Substitutions in an antibody Fv against topoisomerase IV

The starting design was an antibody Fv modeled against DNA topoisomerase IV from Flavobacteriaceae, or possibly one domain of it, and both of its chains lay across a site made mostly of β-strands. Every structure and outcome here is a model's prediction, and none has been checked in the lab.

Target: MKWKHVLFSIYTLLFLSCVRGPNRECSQYKNGEFIFKTELNGELQESTFRRFGALEIDDYNGKIDSASVKWINDCEYILKSLNPKSISEKKPLHFKILSTTDSSYTFEYGLLNAENRLIGTAVKLK

Starting design: VH: EVQLVESGGGLVKPGGSLKLSCAASGFTVYNYSMSWVRQSPEKRLEWVAEVEPGSDDTYYPDTLTGRFTISRDNAKNTLYLEMTSLRSEDTAMYYCASLGTRSRYWGQGTLVTVSA VL: DIVMTQSPSSLAVSVGEKVTMSCRSSQSVALDSPDFNLLAWFQQKPGQSPKMLIYWADSRASGVPDRFTGSGSGTDFTLTISSVQAEDLAVYYCKQYYNGHTFGGGTKLEIK

Computed backbone of the complex, before any changes:
């Protein structure tokens, strides 16, 4: 007797009415100041960014870039560097918020129309 | 723990040369904007050199007329400042610094004195 | 070069008092919007290296107490300490990083 199968059947009905999927309240993250942390070559990297309106300024380890922000819907946006220094920096990035908390959002991102997607989390500072 | 330790300061005569080192631990210098900043005896702070993260692109203030060269050795995780044609106004405490947004890493400095 | 001018050059206050100090740049340090100013404030206590207090004109760096507030845009910026503590004895520098890096001359804060 596997309690998982019994609990899954019973709790599927209760969880469909009582359990919420990941919270996705995206509008609160259209503006603000955020930290994005990732790992590169075994070292944690940090990006701090501020977004207001259609503009975002990013600081990645002392490299500052400004970018345009175009929201496709409440939870997806396109980021395009305003001062690209290479052909790769000219390519737009697509961001999709997957879930939110009271102070953070988890997202997937990558080159617009590309299959490769990365996952990140941004923590709102203010 | 992040640590920056400058060395190579000392007494040098006008017209001389000196090479400063900044040994870094706790992070990879190649991945950060790294700078040298000096402080005069009058407590004025002046940025003197920067190298960009992920490249060998370097920047200097116009006023230094090419006398200073920043470089790094990624295998040693060490930043350098080569100074030539030194003048008395170059007398200062020289700090190695990472110029990240929310956290700045500064060394304790190394003193350079240019005097006859 | 962008010239940064700080005032006053020094001031003395008692613990608990509010302090404001000014920083002006010779040209705008706003990047593409008046809401994005590449201006930082640094604190240097006696015998110590500088420590960043404020970045982007109005954002507190990690671990900086709430009594420190940055404000301003374009060419005029202010650092405010809402209730000065004894440990705030220092020289305060502003720095632009819109084009190169330029520090102001500093404001020395003394505690009576």
């Amino acid at each position: 007797m596997k309690w998982k199968h019994v609990l899954f059947s019973i709790y599927t009905l209760l969880f469909l009415s009582c359990v919420r999927g990941p919270n996705r309240e995206c509008s609160q993250y259209k503006n603000g100041e955020f930290i994005f942390k990732t790992e590169l070559n075994g070292e944690l990297q940090e990006s701090t960014f501020r977004r207001f309106g259609a503009l975002e300024i990013d600081d990645y380890n002392g490299k500052i870039d400004s970018a345009s922000v175009k929201w496709i819907n409440d939870c997806e946006y396109i980021l395009k560097s305003l001062n690209p220094k290479s052909i790769s920096e000219k390519k737009p990035l697509h961001f999709k918020i997957l879930s939110t908390t009271d102070s953070s959002y988890t997202f997937e991102y990558g080159l617009l129309n590309a299959e490769n997607r990365l996952i990140g989390t941004a923590v709102k500072l203010k | 723990e992040v640590q920056l330790v400058e060395s190579g300061g000392g007494l040098v005569k006008p017209g001389g040369s000196l090479k400063l080192s900044c040994a870094a631990s706790g992070f990879t210098v190649y991945n950060y904007s790294m700078s040298w900043v000096r402080q005069s005896p009058e407590k004025r702070l002046e940025w003197v050199a920067e190298v960009e993260p992920g490249s060998d692109d370097t920047y200097y203030p116009d006023t230094l007329t090419g006398r200073f060269t920043i470089s790094r050795d990624n295998a040693k995780n060490t930043l350098y400042l080569e100074m030539t044609s030194l003048r008395s106004e170059d007398t200062a405490m020289y700090y190695c610094a990472s110029l990240g947004t929310r956290s700045r890493y500064w060394g304790q400095g190394t003193l350079v004195t240019v005097s006859a | 070069d962008i010239v940064m001018t700080q005032s006053p050059s020094s001031l003395a206050v008692s613990v608990g008092e509010k302090v404001t100090m000014s920083c002006r740049s010779s040209q705008s340090v706003a990047l593409d919007s008046p809401d994005f100013n590449l201006l930082a404030w640094f604190q240097q206590k006696p015998g110590q290296s500088p420590k960043m207090l404020i970045y982007w004109a109005d954002s507190r760096a990690s671990g900086v107490p709430d009594r420190f507030t940055g404000s301003g845009s374009g060419t005029d910026f202010t650092l405010t300490i809402s209730s000065v503590q004894a440990e705030d004895l220092a020289v305060y520098y502003c720095k632009q990083y819109y084009n190169g890096h330029t520090f102001g001359g500093g404001t020395k804060l003394e505690i009576k």

Residues are numbered sequentially along each chain, without an antibody numbering scheme. The heavy chain met the target's Asn61–Gly62 loop and nearby strands, while the light chain covered target Glu33, Arg50, Leu55 and Ile57. Each variant was compared with its parent, the best design up to that point.

Heavy T101R replaced a CDR-H3 threonine that rested against target Thr48 and Asp59 and hydrogen-bonded to the latter. Carrying it, the predicted complex appeared far less stable than the parent, and the model could not place the Fv reliably. Arginine might seem a natural partner for aspartate, but it is probably too long to reproduce threonine's close hydrogen bond.

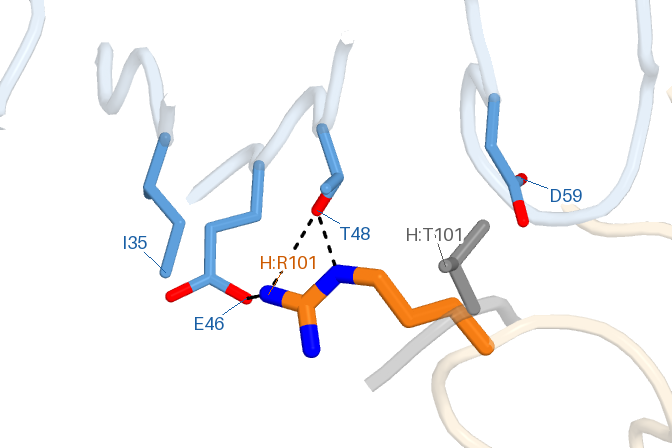
Heavy T101R near target Thr48 and Asp59, with the old side chain in gray, the new one in orange and target residues in blue. Only one of the repeated predictions is pictured each time, with dashes for its possible hydrogen bonds; the text follows the consensus of the predictions, so the two can differ.

Heavy S33P/R102H changed a serine that touched target Gly62 and made a backbone-to-backbone hydrogen bond with Asn61, plus an arginine that lay against target Ile35 and Thr48 and formed a salt bridge with Glu46. The modeling suggested much looser binding, with no dependable pose. Proline lacks a backbone NH, and histidine is shorter than arginine and mostly neutral, so either could have been responsible.

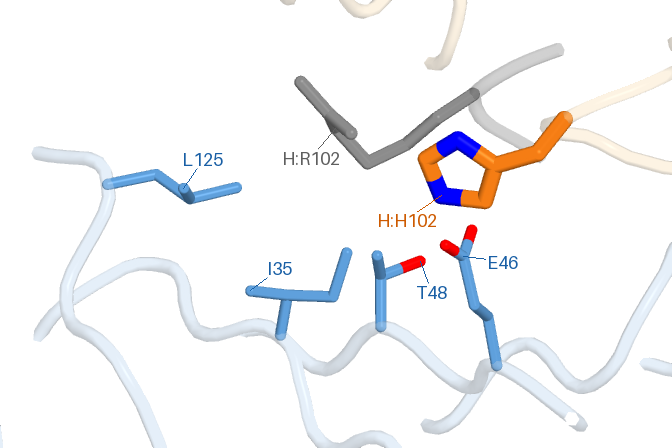
Heavy R102H with target Ile35, Glu46 and Thr48.

Heavy T101Y again replaced the threonine bonded to target Asp59. Against the parent, predicted binding was far weaker, and no convincing arrangement emerged. Tyrosine keeps a hydroxyl but holds it at the end of a bulky ring, presumably too far out to do the same job.

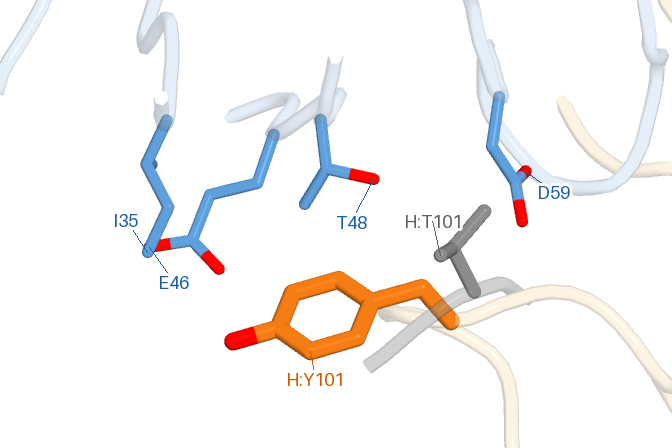
Heavy T101Y with target Thr48 and Asp59.

Heavy S33N/light L31V altered the serine at target Asn61 and Gly62, and a leucine touching target Ile57 and Ser66. With the parent as the baseline, the pair lowered predicted affinity. Heavy Asn33 kept the serine's contacts, but light Val31 reached only Ile57. Light Asp32 also lost its hydrogen bond to target Ser66, and light Leu38 its contact with Ile64. The losses point toward the shorter valine, though it was not tried alone.

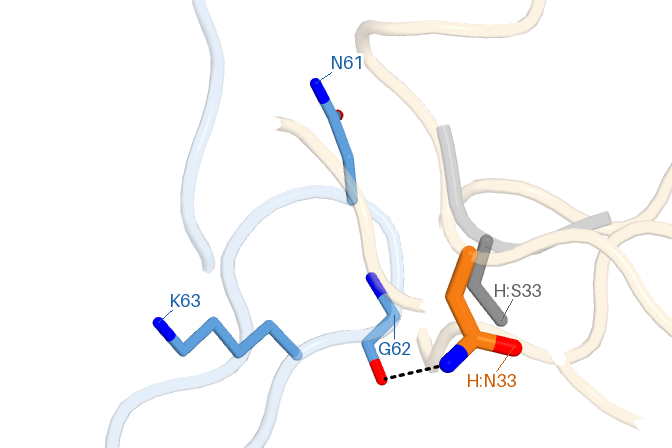
Heavy S33N beside target Asn61, Gly62 and Lys63.

Heavy T28F/P53A exchanged a threonine hydrogen-bonded to target Glu43 and a proline resting on target Lys63. All told, this variant was predicted to bind more strongly, and it became the parent. Heavy Phe28 kept a backbone hydrogen bond to Glu43 and traded the side-chain bond for packing, while heavy Ala53 only grazed target Tyr60, Asn61 and Lys63. Light Asp58 lost a backbone bond to target Lys126. The ring may have buried more surface, or removing proline may have relaxed CDR-H2, but neither can be credited separately.

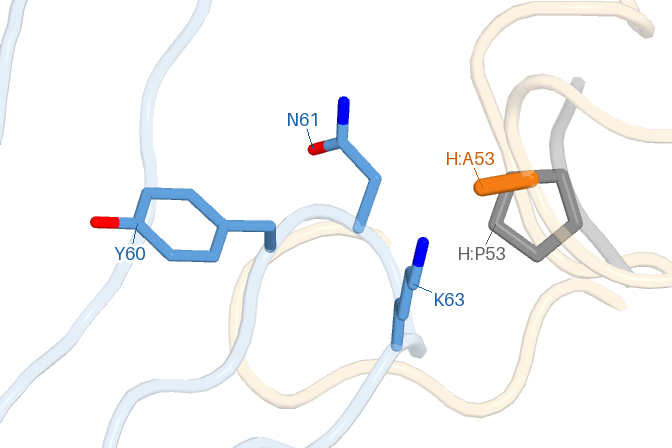
Heavy P53A near target Tyr60, Asn61 and Lys63.

Heavy Y32K/light F36Y replaced a tyrosine lying against target Asn61 and a phenylalanine nestled among target Arg50, Leu55, Glu56 and Ile57. With both applied, predicted binding was sharply reduced. Yet heavy Lys32 gained a hydrogen bond to Asn61, and light Tyr36 bonded to the backbone of target Phe52 and Leu55. Meanwhile, Tyr36 left Glu56, light Asp32 lost a bond to target Asn83, and light Tyr55 came off Thr48. The new bonds may not have repaid the cost of burying polar groups and shifting neighbors.

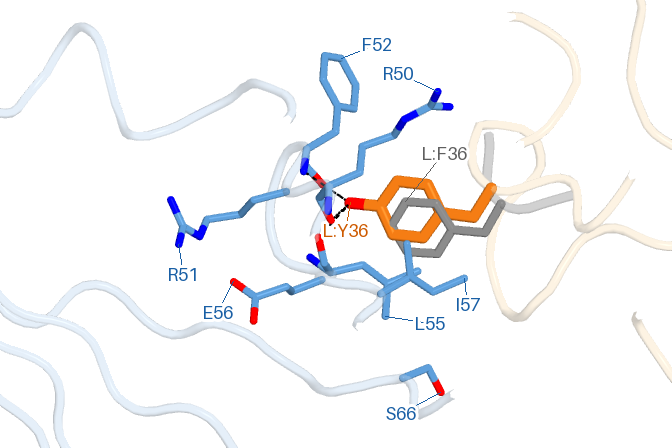
Light F36Y among target Arg50, Phe52, Leu55 and Ile57.

Heavy T101R/light D32Y combined the change at target Asp59 with replacement of an aspartate that hydrogen-bonded to target Ser66 and Asn83 and touched Leu82. The modeled complex appeared less stable than the parent. This time heavy Arg101 could be placed, and it formed a salt bridge with target Glu46, abandoning Asp59, while heavy Arg102 lost Ile35 and Thr48. Light Tyr32 added packing against target Leu55 and Ser66 and kept the Asn83 bond, but lost the one to Ser66. The long arginine seemed to disturb CDR-H3, although the tyrosine's share is unknown.

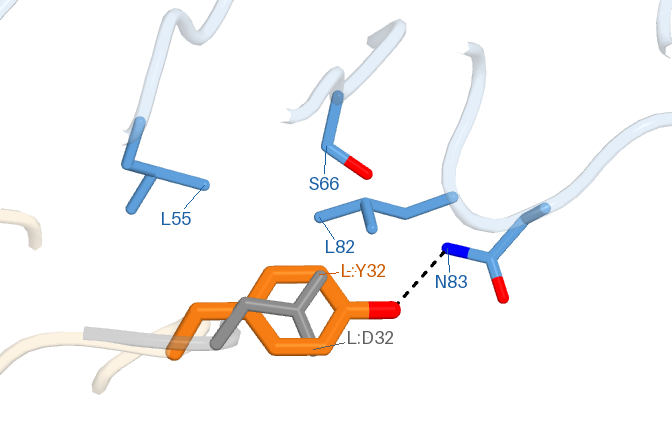
Light D32Y with target Leu55, Ser66, Leu82 and Asn83.

Light D58N removed the charge from an aspartate salt-bridged to target Arg50. The model suggested essentially no change in binding, and the parent was kept. The asparagine hydrogen-bonded to the same arginine, so a neutral polar partner was apparently enough.

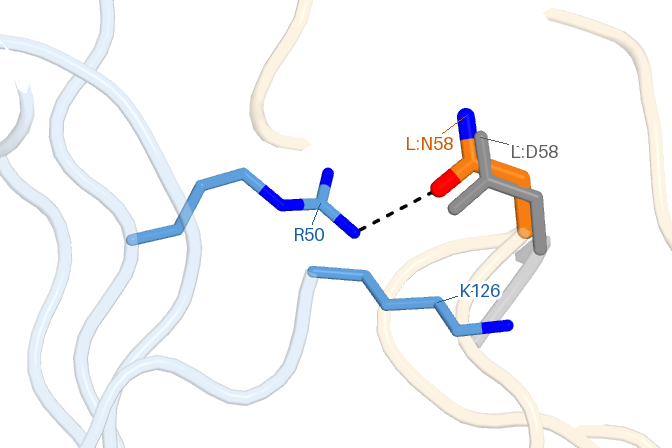
Light D58N with target Arg50 and Lys126.

Heavy S33F put a ring on the residue whose backbone paired with target Asn61 and which touched Gly62. Predicted binding came out far weaker than the parent's, and the Fv found no reliable placement. Backbone pairing needs a close approach, which asparagine had allowed and phenylalanine probably blocked.

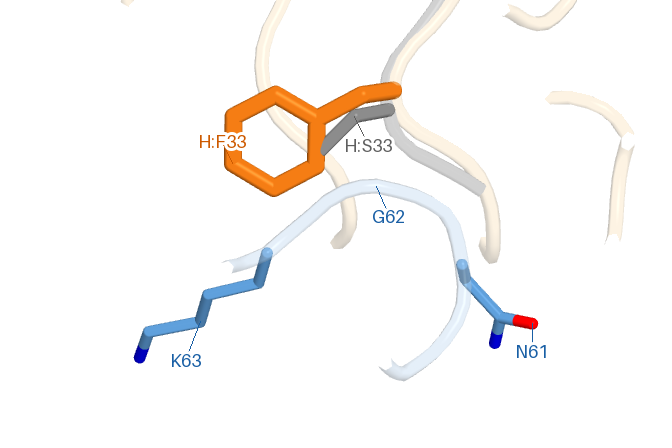
Heavy S33F beside target Asn61, Gly62 and Lys63.

Heavy F28Y/light F36Y added a hydroxyl to two rings, one at target Glu43 and the other in the patch around target Leu55 and Ile57. Relative to the parent, this lowered predicted affinity. Heavy Tyr28 kept the same contacts, and light Tyr36 again bonded to the Phe52 and Leu55 backbone while leaving Glu56. Light Asp32 lost its bonds to target Ser66 and Asn83, and light Leu38 left Ile64. The recurring disturbance suggests that Tyr36 shifted CDR-L1, though the pairing prevents firm blame.

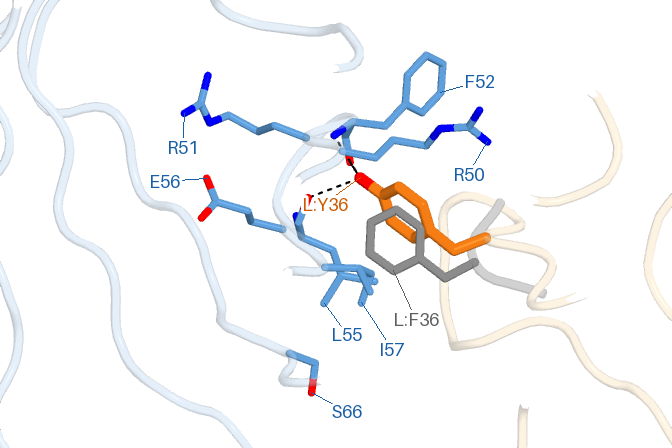
Light F36Y with target Arg50, Phe52, Leu55 and Glu56.

Light Y55H changed a framework tyrosine that hydrogen-bonded to target Glu33 and leaned on both Glu33 and Thr48. Overall, the variant was expected to bind more weakly. The histidine only brushed Glu33, and light Asp32 lost its bond to target Asn83. The smaller ring was probably too short to span the gap.

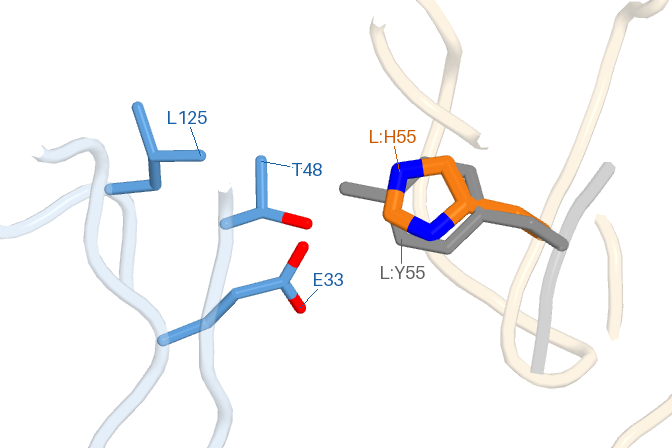
Light Y55H with target Glu33, Thr48 and Leu125.

Light F36L swapped the ring against target Arg50, Leu55, Glu56 and Ile57 for a branched aliphatic side chain. With it in place, computed binding was greatly reduced, and the pose became uncertain. Hydrophobicity alone was evidently insufficient, and this patch may need a broad, flat face.

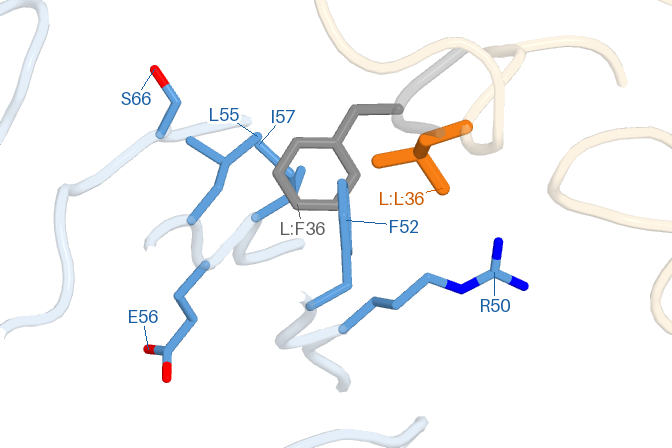
Light F36L among target Arg50, Leu55, Glu56 and Ile57.

Light D35E lengthened an aspartate that touched target Phe52 and hydrogen-bonded through its backbone to Arg50. The predicted complex appeared more stable, and this variant became the parent. Glutamate kept both interactions, and light Asp32 gained packing against target Ser66. The extra methylene may have let CDR-L1 settle better, but such similar contacts do not really explain the gain.

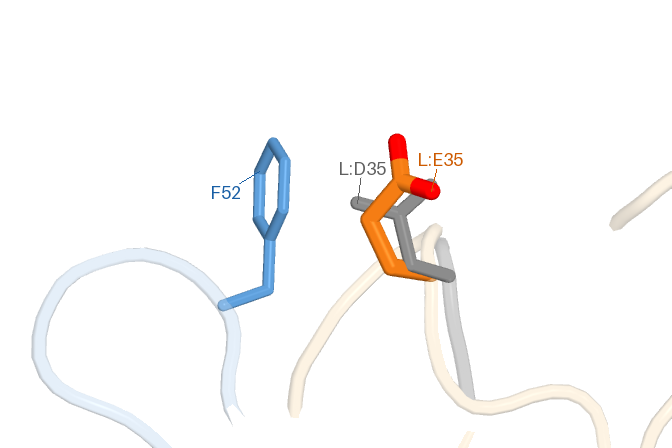
Light D35E beside target Phe52.

Heavy Y30G/A53L removed a tyrosine with no consistent target contact and enlarged the alanine skimming target Tyr60, Asn61 and Lys63. Modeling suggested that binding hardly changed, so the parent stayed. Heavy Gly30 likewise made no lasting contact, and heavy Leu53 settled against Tyr60. However, heavy Glu52 lost its packing and salt bridge with target Lys63, and light Asp32 its packing against Ser66, so gains and losses may have canceled.

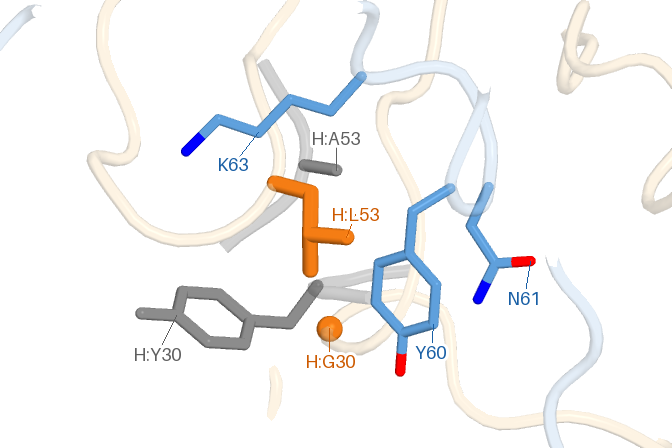
Heavy A53L and Y30G, with target Tyr60, Asn61 and Lys63.

Heavy R102I/light W56Y replaced the arginine over target Ile35 and Thr48, and a tryptophan spanning target Glu33, Thr48, Phe49, Arg50 and Ile57. Compared with the parent, the prediction was far weaker binding. Heavy Ile102 kept the arginine's packing and added Glu46, but light Tyr56 no longer reached Thr48 or Phe49. CDR-L1 contacts also rearranged, with light Asp32 leaving target Ser66 and Leu82. The smaller ring is a plausible cause, though the lost positive charge could also have mattered.

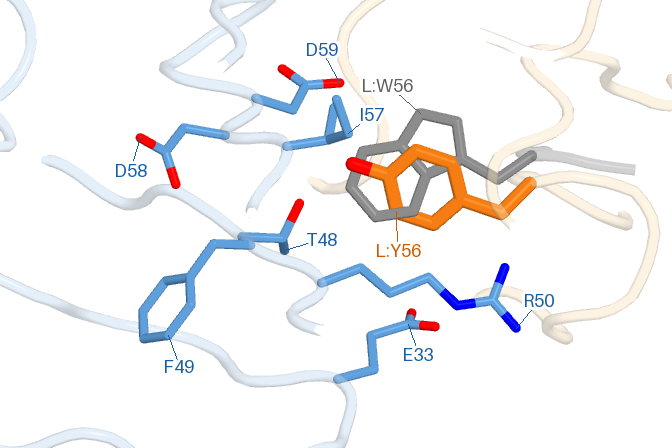
Light W56Y with target Glu33, Thr48, Phe49, Arg50 and Ile57.

Heavy G100T/light F36Y added a side chain to a glycine just within reach of target Asp59 and Gly62, and a hydroxyl to the ring at target Leu55 and Ile57. Measured against the parent's prediction, computed affinity fell steeply, and no trustworthy pose was found. Earlier Tyr36 variants had at least been placed, so threonine may have crowded or reshaped CDR-H3.

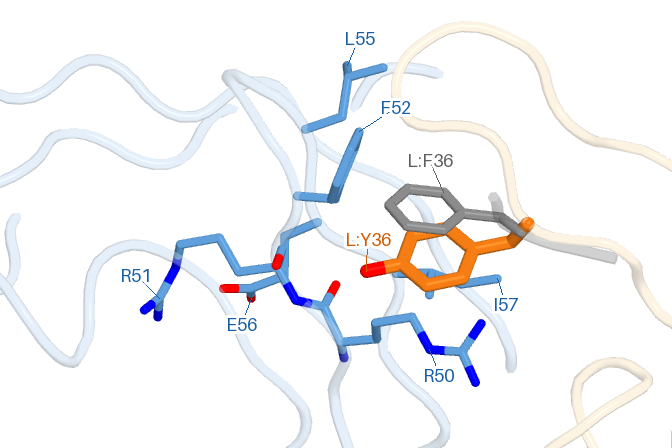
Light F36Y, overlaid on the parent's pose, with target Arg50, Phe52, Leu55 and Ile57.

Heavy A53L alone enlarged the alanine near target Tyr60, Asn61 and Lys63. All told, it was predicted to bind about the same, and it was not carried forward. The leucine contacted Tyr60 and Lys63, while heavy Glu52 lost its packing against Lys63, so one contact may simply have replaced another. The similar result with Y30G suggests that heavy Tyr30 contributed little.

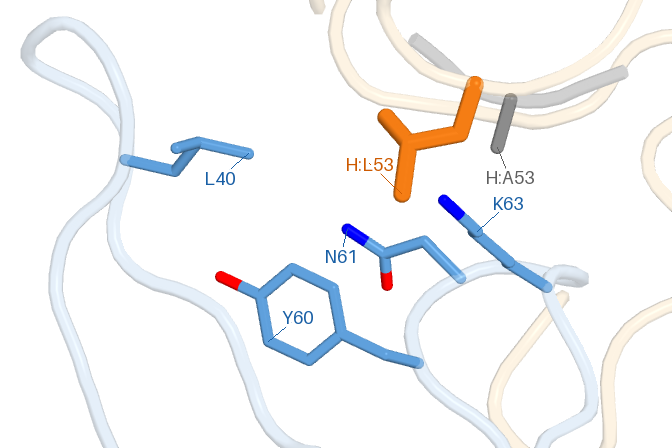
Heavy A53L with target Tyr60, Asn61 and Lys63.

The best design carried heavy T28F/P53A and light D35E. It was predicted to bind far better than the start, although the model was only moderately sure of its interface.

Final design: VH: EVQLVESGGGLVKPGGSLKLSCAASGFFVYNYSMSWVRQSPEKRLEWVAEVEAGSDDTYYPDTLTGRFTISRDNAKNTLYLEMTSLRSEDTAMYYCASLGTRSRYWGQGTLVTVSA VL: DIVMTQSPSSLAVSVGEKVTMSCRSSQSVALDSPEFNLLAWFQQKPGQSPKMLIYWADSRASGVPDRFTGSGSGTDFTLTISSVQAEDLAVYYCKQYYNGHTFGGGTKLEIK

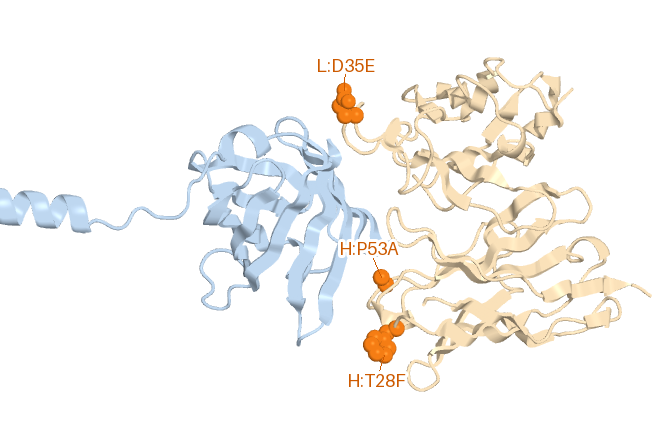
The final complex, with the target in pale blue, the binder in pale orange and side chains that differ from the start as orange spheres.

Against this target, the predictions favor light-chain aromatics over the strands: Phe36 against target Leu55 and Ile57, Tyr55 reaching Glu33, and probably Trp56 across Thr48 to Arg50. They favor compact heavy-chain residues near target Asp59 to Gly62: Thr101 for its short hydrogen bond, Ser33 to allow backbone pairing with Asn61, and probably Gly100. Glutamate is preferred to aspartate at light 35, and heavy Phe28 with Ala53 is favored as a pair. Heavy Arg102 and light Leu31 and Asp32 seem worth keeping, on evidence from combined substitutions only. There is latitude for asparagine at light 58, leucine at heavy 53 and probably glycine at heavy 30. The predictions argue against bulk at heavy 33 or 101, smaller side chains in place of the light-chain aromatics, and tyrosine at light 36, which appeared only in variants modeled as weaker despite the hydrogen bonds it could add.